Antibody Fv mutations at a loop site on a fimbrial-type adhesion domain

Loops rich in glycine, alanine and proline give an antibody few large side chains to grip, leaving small nonpolar groups and polar backbone as much of the available surface. Such is the site on this target, a fimbrial-type adhesion domain-containing protein from Pseudomonadota. None of these binders has been made or assayed; all structures and binding effects are predictions.

Target sequence: MPTQNVLLQDTPLGKFRGVGSTAGTKTFQVRIDNCPKGFNQISYKLSPVGGVIAGSPGVLPLEAGSTVSGVSIRITDSQGAPAAFDTATKVEGYDKEAGGSYSIPMQASYIQTDATMKPGTVKGSLNVVLEYQ

Starting Fv: VH: EVQLQESGPSLVKPSQTLSLTCSVTGDSISSNNISWIRKFPGNKLEYMGYIEGGGNTKYHPSLKSRISITRDTSKNQHYLQLSSVTTEDTATYYCANNYLNYWGEGTLVTVSA VL: DIVLTQSPATLSVTPGDSVSLSCRASQSVSIFLHWYQQKSHESPRLLIKYASTSVSGIPSRFSGSGSGTDFTLSINSVETEDFGMYFCQQTYGFIVTFGGGTKLEIK

Structure prediction before any mutation:
Amino acid sequence: MPTQNVLLQDTPLGKFRGVGSTAGTKTFQVRIDNCPKGFNQISYKLSPVGGVIAGSPGVLPLEAGSTVSGVSIRITDSQGAPAAFDTATKVEGYDKEAGGSYSIPMQASYIQTDATMKPGTVKGSLNVVLEYQ
Amino acid sequence: EVQLQESGPSLVKPSQTLSLTCSVTGDSISSNNISWIRKFPGNKLEYMGYIEGGGNTKYHPSLKSRISITRDTSKNQHYLQLSSVTTEDTATYYCANNYLNYWGEGTLVTVSA
Amino acid sequence: DIVLTQSPATLSVTPGDSVSLSCRASQSVSIFLHWYQQKSHESPRLLIKYASTSVSGIPSRFSGSGSGTDFTLSINSVETEDFGMYFCQQTYGFIVTFGGGTKLEIK
Repeated sequence: MPTQNVLLQDTPLGKFRGVGSTAGTKTFQVRIDNCPKGFNQISYKLSPVGGVIAGSPGVLPLEAGSTVSGVSIRITDSQGAPAAFDTATKVEGYDKEAGGSYSIPMQASYIQTDATMKPGTVKGSLNVVLEYQ
Repeated sequence: EVQLQESGPSLVKPSQTLSLTCSVTGDSISSNNISWIRKFPGNKLEYMGYIEGGGNTKYHPSLKSRISITRDTSKNQHYLQLSSVTTEDTATYYCANNYLNYWGEGTLVTVSA
Repeated sequence: DIVLTQSPATLSVTPGDSVSLSCRASQSVSIFLHWYQQKSHESPRLLIKYASTSVSGIPSRFSGSGSGTDFTLSINSVETEDFGMYFCQQTYGFIVTFGGGTKLEIK
């Protein structure tokens, strides 16, 4: 399974406007390659490494070695809706007769998670799990 | 699979600090990501806060001045401290994973003079 | 805080009845609404996540629907083991909250 890296630009803490505010949004594509033909649908699940954190829609837990405090990473769809982790989402445009490769547009942002913040490194990871139906 | 068990004193006097331990068995990711919840008499549930793998904590604002959630990853233990308790802190205290699908059995803590 | 109001407070039914439990949020929580069951002397048990997503090991007679502010837990053909408390929970806000619960009891 190929690894995809999404690098967010460094973002000053002064850009945040309170808990829940976001900054440094970057669009990216989740690539789903070589899908087989003949299924009724293909779905994907987004599964954060480290599990889901309560009270934080679309927010990834920080990986060990992160040094930031009060800031994390939020994953949204292309319309800004927070990801619902570990829930199947249909791949739109799947061609049952041809299969093929698909790209799912998404966004990643820094998000303020506490009123008190300390600058530092921020890293989170996400598994993409495919389901064929 | 994750198993959790709360331990600590069942009786605490007002103005003292309530201290509880959550012992966790299971994979190391689950043992680093723990929430605390309490159930008051009358069946009201309150989410108290969490600690996660990167060490970040989040606390309910009404508790923020009195609560501390910490851990010792070498022992797979998490700790809840709630200072300056009153009789209104009498509740059954649970630890759970952050998905809230694995819960400990709960421990009743009574705050009484 | 996002307030979750559950109704009715108590629902008395006969086994075999189909029932619906309501949870209303004081502001939109999108799909970030979850349902729990708690029987006497037990810890809460997750039934439904993200408004309508089934949880492994939960009988198919439990289903959820809704989004935004209005949510429903449905139990198709209540069984005797289903009696107990049911709580909704939202995780949309940074402050997680629970509803006050609905007691499902035998008529």

Numbering is sequential along each chain, and HC and LC mark the antibody's heavy and light chains. Each mutant is built on and compared with the baseline, the best design up to that point.

(1) The verdict on aspartate in place of HC Asn56, with leucine in place of LC Phe94, is greatly reduced predicted binding. In the baseline, HC Asn56 grazes target Leu62 and Val68 to Val71, while LC Phe94 rests against target Val19, Gly20, Ser56, Ile111 and Thr113. The mutant cannot be placed reliably on the target, and the two effects cannot be separated.

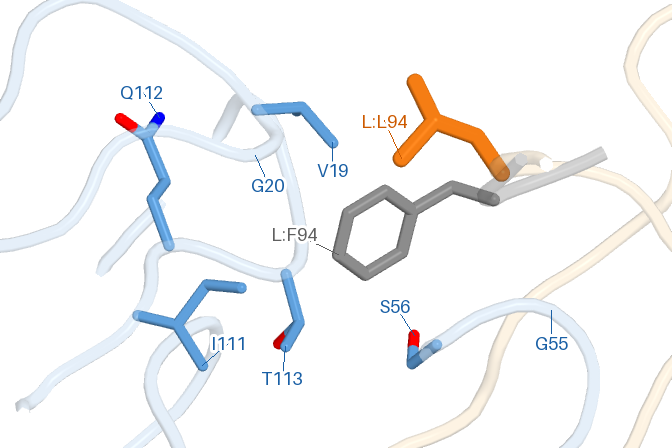
Leucine (orange) in place of LC Phe94 (gray), with target residues including Val19, Gly20 and Ile111 in blue. Only one of the repeated predictions is pictured each time, with dashes for its possible hydrogen bonds; only those that persist from model to model count as bonds in the text.

(2) Modelling says proline in place of HC Asn56, with leucine in place of LC Tyr92, greatly weakens the interface. Both original residues are peripheral, LC Tyr92 only brushing target Pro57. No dependable complex emerges; proline may distort CDR-H2, but the contacts offer no explanation.

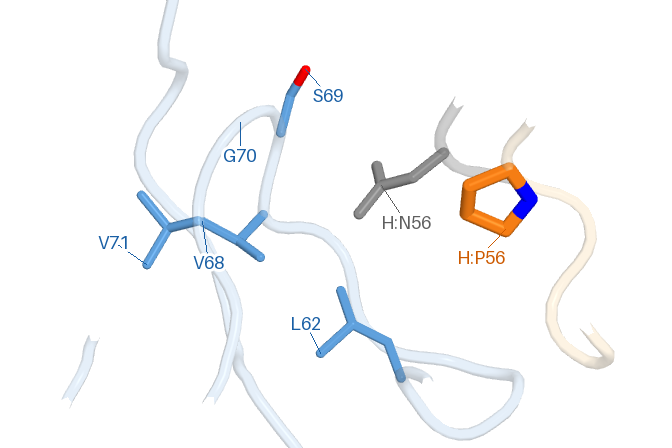
Proline in place of HC Asn56, with target Leu62 and Val68 to Val71.

(3) With tryptophan in place of LC Tyr50 and valine in place of LC Thr53, predicted binding falls far below the baseline. The tyrosine lies against target Ala84 and Phe85 and hydrogen-bonds to the latter's backbone, whereas the threonine hardly reaches target Thr87. The mutant's placement is uncertain, and either mutation could be responsible.

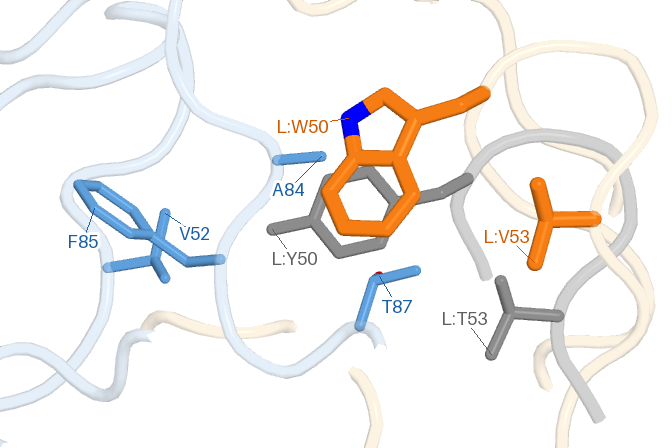
Tryptophan in place of LC Tyr50 and valine in place of LC Thr53, with target Ala84, Phe85 and Thr87.

(4) The computed verdict on histidine in place of HC Glu52 is sharply reduced binding. Glutamate sits against target Pro61 and hydrogen-bonds to the backbone of target Leu62. The mutant has no well-defined binding mode, perhaps because nothing in this setting compensates for removing the carboxylate.

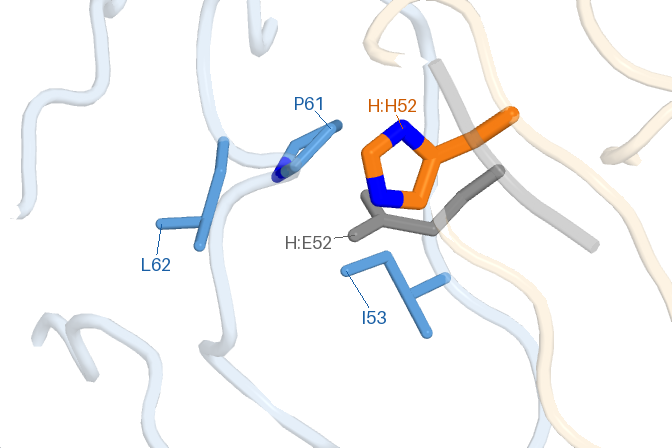
Histidine in place of HC Glu52, with target Ile53, Pro61 and Leu62.

(5) Modelling indicates that leucine in place of LC Thr53 weakens the interface. Leucine makes fuller contact with target Thr87, but LC Tyr50 stops packing against target Phe85. The new contact appears to cost a more useful one.

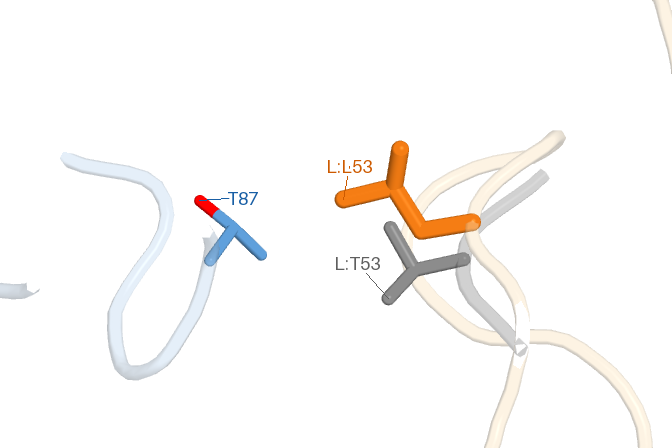
Leucine in place of LC Thr53, with target Thr87.

(6) The mutant with phenylalanine in place of LC Tyr50 is predicted to bind far less well than the baseline, and its position on the target is unresolved. Only a hydroxyl is removed, which suggests that the hydrogen bond to the backbone of target Phe85 matters.

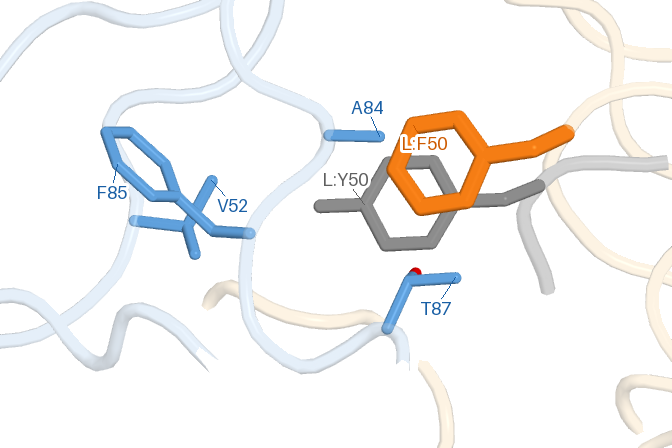
Phenylalanine in place of LC Tyr50, with target Val52, Ala84, Phe85 and Thr87.

(7) For asparagine in place of LC Gly93, the verdict is reduced predicted binding. Glycine skims target Gly55 and Ser56, and the mutant gives no trustworthy geometry from which to identify a cause.

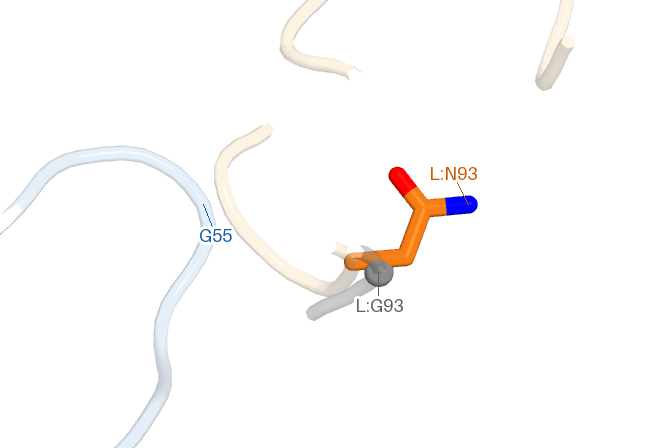
Asparagine in place of LC Gly93, with target Gly55.

(8) Modelling says glycine in place of HC Tyr99, with aspartate in place of LC Gly93, leaves the interface about as strong as before. The tyrosine's packing against target Val52 and hydrogen bond to target Asp86 disappear, as does LC Phe32's packing against target Ala84. A new backbone hydrogen bond between LC Phe94 and target Gly55 may offset these losses. Neither mutation is kept.

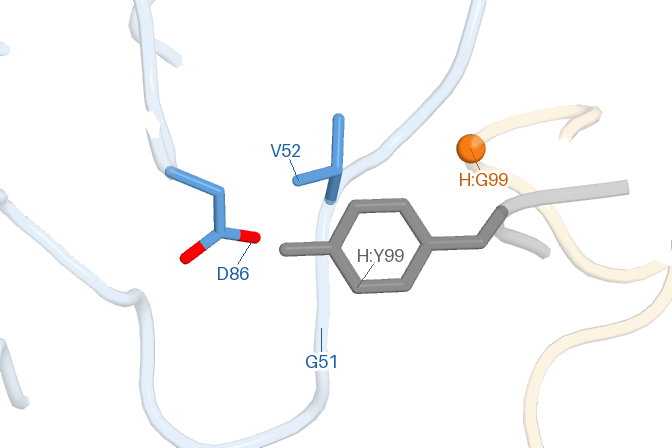
Glycine in place of HC Tyr99, with target Gly51, Val52 and Asp86.

(9) With proline in place of LC Lys49, computed binding substantially underperforms the baseline. This framework lysine donates a hydrogen bond to the backbone of target Asp86. Proline cannot do so and may also disturb neighbouring LC Tyr50, although no reliable complex is available to confirm this.

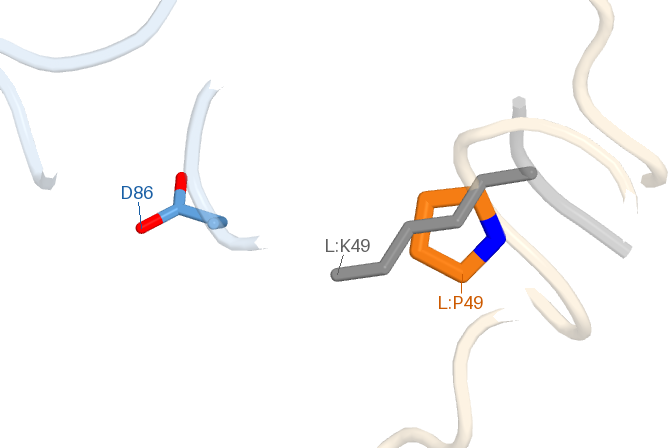
Proline in place of LC Lys49, with target Asp86.

(10) The verdict on leucine in place of HC Ile29, with phenylalanine in place of HC Glu52, is lower predicted binding. HC position 29 makes no persistent target contact in either form. Phenylalanine meets target Ile53 and Pro61, and HC Asn98 gains packing and a hydrogen bond at target Val52. These gains may not repay the lost bond to target Leu62, or the leucine may act indirectly. The starting Fv remains the baseline.

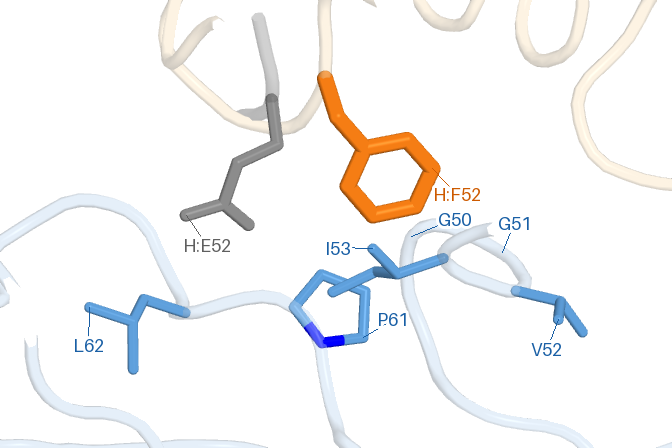
Phenylalanine in place of HC Glu52, with target residues including Ile53, Pro61 and Leu62.

(11) Modelling says valine in place of HC Asn33, with histidine in place of HC Glu52, strengthens the interface. Hydrogen bonds to the target backbone at Gly50 and Leu62 give way to packing: valine against target Gly51, Val52 and Ile53, and histidine against target Pro61 and Leu62. LC Thr91 also gains a backbone hydrogen bond with target Gly55. Because histidine alone is harmful in mutant 4, the valine's nonpolar fit appears to make this exchange worthwhile. Both mutations enter the baseline.

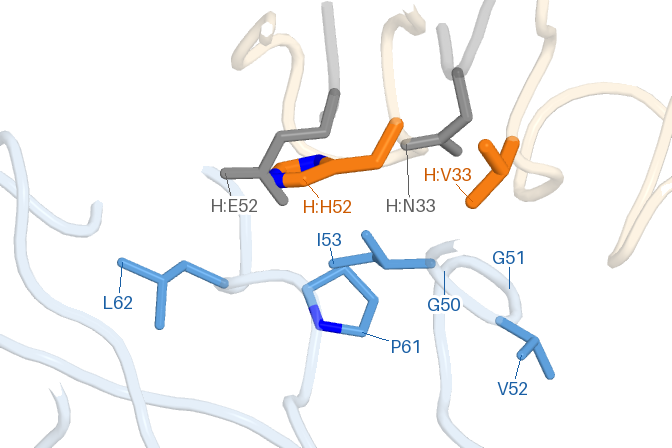
Valine in place of HC Asn33 and histidine in place of HC Glu52, with target Gly50 to Ile53, Pro61 and Leu62.

(12) With asparagine in place of LC Gly93 and tyrosine in place of LC Phe94, predicted binding trails the baseline. LC position 93 still only grazes target Gly55. Tyrosine gives up the packing against target Val19 and Gly20 and bonds through its backbone to target Gly55, while HC Lys58 gains a hydrogen bond to the backbone of target Thr113. The asparagine is already unfavorable in mutant 7, so tyrosine need not be the cause.

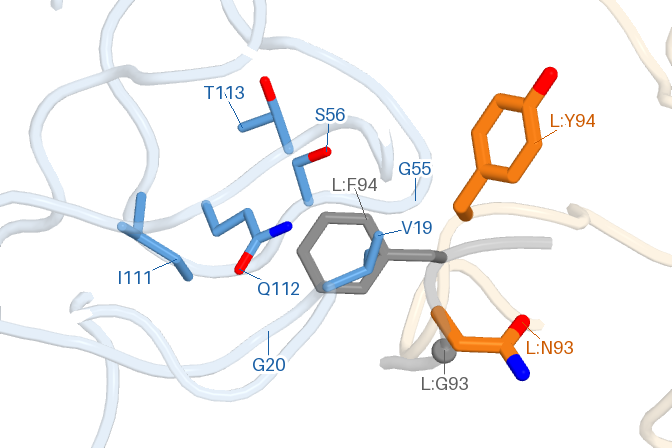
Asparagine in place of LC Gly93 and tyrosine in place of LC Phe94, with target Val19, Gly20, Gly55 and Thr113.

(13) The computed verdict on tyrosine in place of HC Val33, with valine in place of LC Thr91, is reduced binding. Tyrosine retains contact with target Ile53 and hydrogen-bonds to the backbone of target Ala54, but no longer covers target Gly51 and Val52. LC position 91 loses its packing against target Ala54 and its bond to target Gly55. The ring may be too large to sit as valine does, though either mutation could contribute.

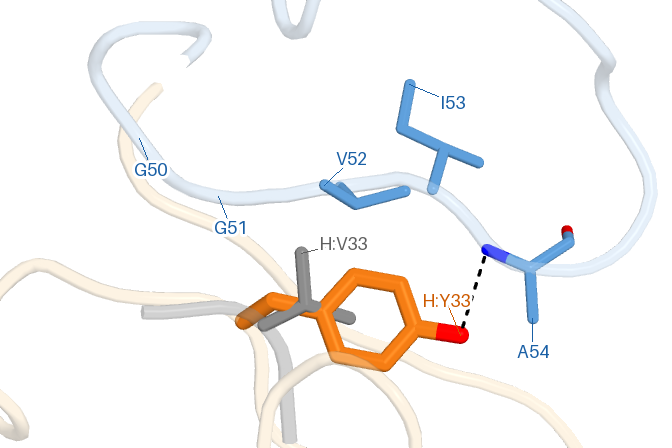
Tyrosine in place of HC Val33, with target Gly50 to Ala54.

(14) Modelling indicates that leucine in place of LC Phe94 severely weakens the interface. The baseline ring lies against target Val19 and Gly20, whereas the mutant finds no convincing orientation. Together with mutant 1, this suggests that a branched aliphatic group substitutes poorly for the flat ring.

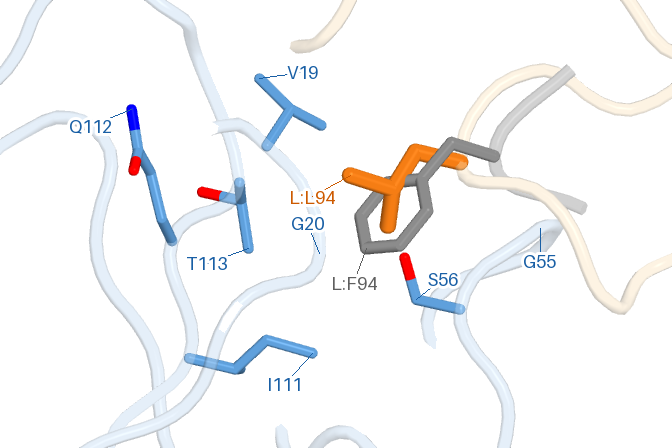
Leucine in place of LC Phe94, with target Val19, Gly20 and Ile111 to Thr113.

(15) With methionine in place of HC Asn32 and alanine in place of LC Gly93, predicted binding outperforms the baseline. Methionine extends a light contact with target Gly50 to Gly51, and alanine, like glycine, just brushes target Gly55. LC Phe94 gains a backbone hydrogen bond with that residue but stops packing against target Val19 and Gly20, and HC Tyr47 loses its packing against target Ala54. The benefit may come from loop repositioning, which cannot be assigned to either mutation. Both are carried forward.

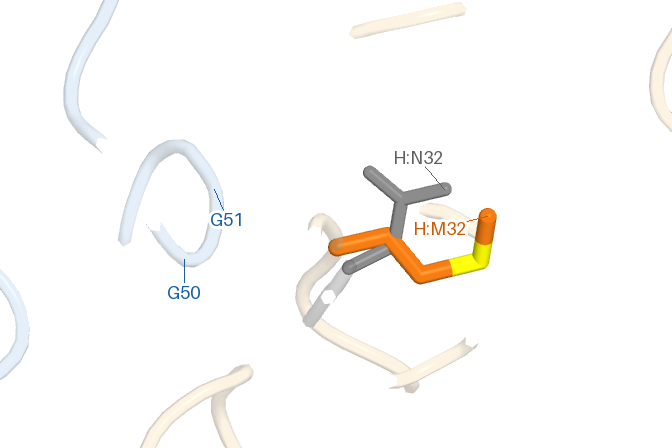
Methionine in place of HC Asn32, with target Gly50 and Gly51.

(16) The verdict on alanine in place of LC Thr91 is improved predicted binding. Packing against target Ala54 and the backbone bond to target Gly55 fade to glancing contacts, and HC His52 loses packing against target Ile53. In exchange, HC Asn98 settles against target Val52 and hydrogen-bonds to its backbone, while LC Phe32 reaches target Pro82. The smaller side chain probably lets both chains seat differently. The mutation is kept.

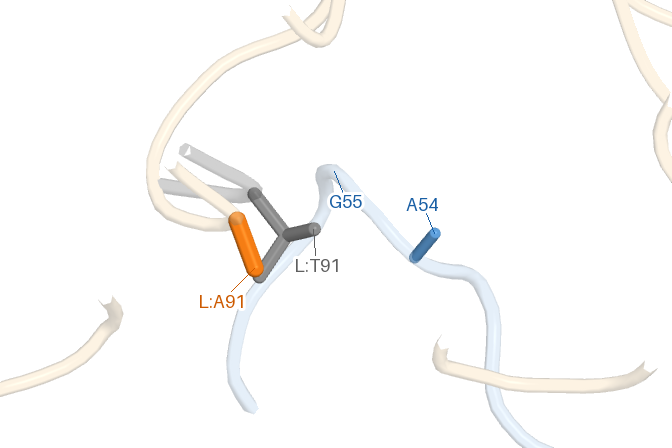
Alanine in place of LC Thr91, with target Ala54 and Gly55.

Mutant 16 is the best design overall and is predicted to bind far better than the starting Fv. It carries HC Met32, Val33 and His52 with LC Ala91 and Ala93.

Final Fv: VH: EVQLQESGPSLVKPSQTLSLTCSVTGDSISSMVISWIRKFPGNKLEYMGYIHGGGNTKYHPSLKSRISITRDTSKNQHYLQLSSVTTEDTATYYCANNYLNYWGEGTLVTVSA VL: DIVLTQSPATLSVTPGDSVSLSCRASQSVSIFLHWYQQKSHESPRLLIKYASTSVSGIPSRFSGSGSGTDFTLSINSVETEDFGMYFCQQAYAFIVTFGGGTKLEIK

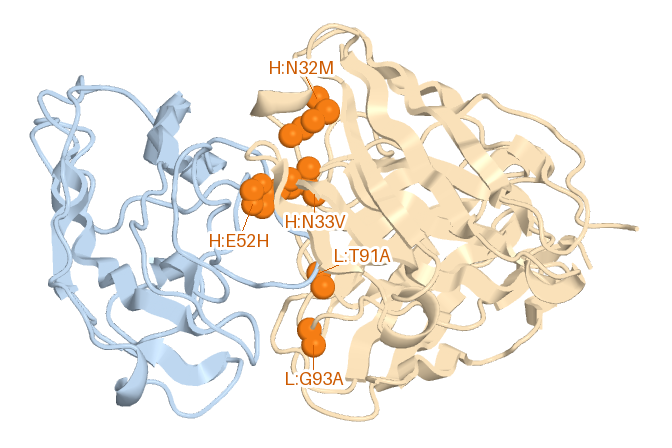
The final complex, with the target in pale blue, the binder in pale orange and side chains that differ from the start as orange spheres.

The predictions favor nonpolar cover over target Gly51 to Ala54, supplied by HC Val33, Tyr50, Tyr99 and Leu100 and LC Val96. A compact valine at HC position 33 works together with HC His52 against target Pro61, and the aromatic LC Phe32 spans target Pro57, Pro82 and Ala84. They also favor side chains that hydrogen-bond to the target backbone, most clearly LC Tyr50 to Phe85, along with LC Lys49 to Asp86, HC Asn98 to Val52 and HC Lys58 to Thr113. Target Gly50, Gly51 and Gly55 pair directly with the antibody's backbone. In CDR-L3, the preferred arrangement is alanine at LC positions 91 and 93 with phenylalanine retained at 94.

The predictions argue against removing the LC Tyr50 hydroxyl, placing proline at LC position 49, leucine at LC position 53 or 94, or asparagine at LC position 93, and introducing HC His52 alone. Added contact at one position is no guarantee of better predicted binding, so each side chain is best judged by its effect on the whole interface.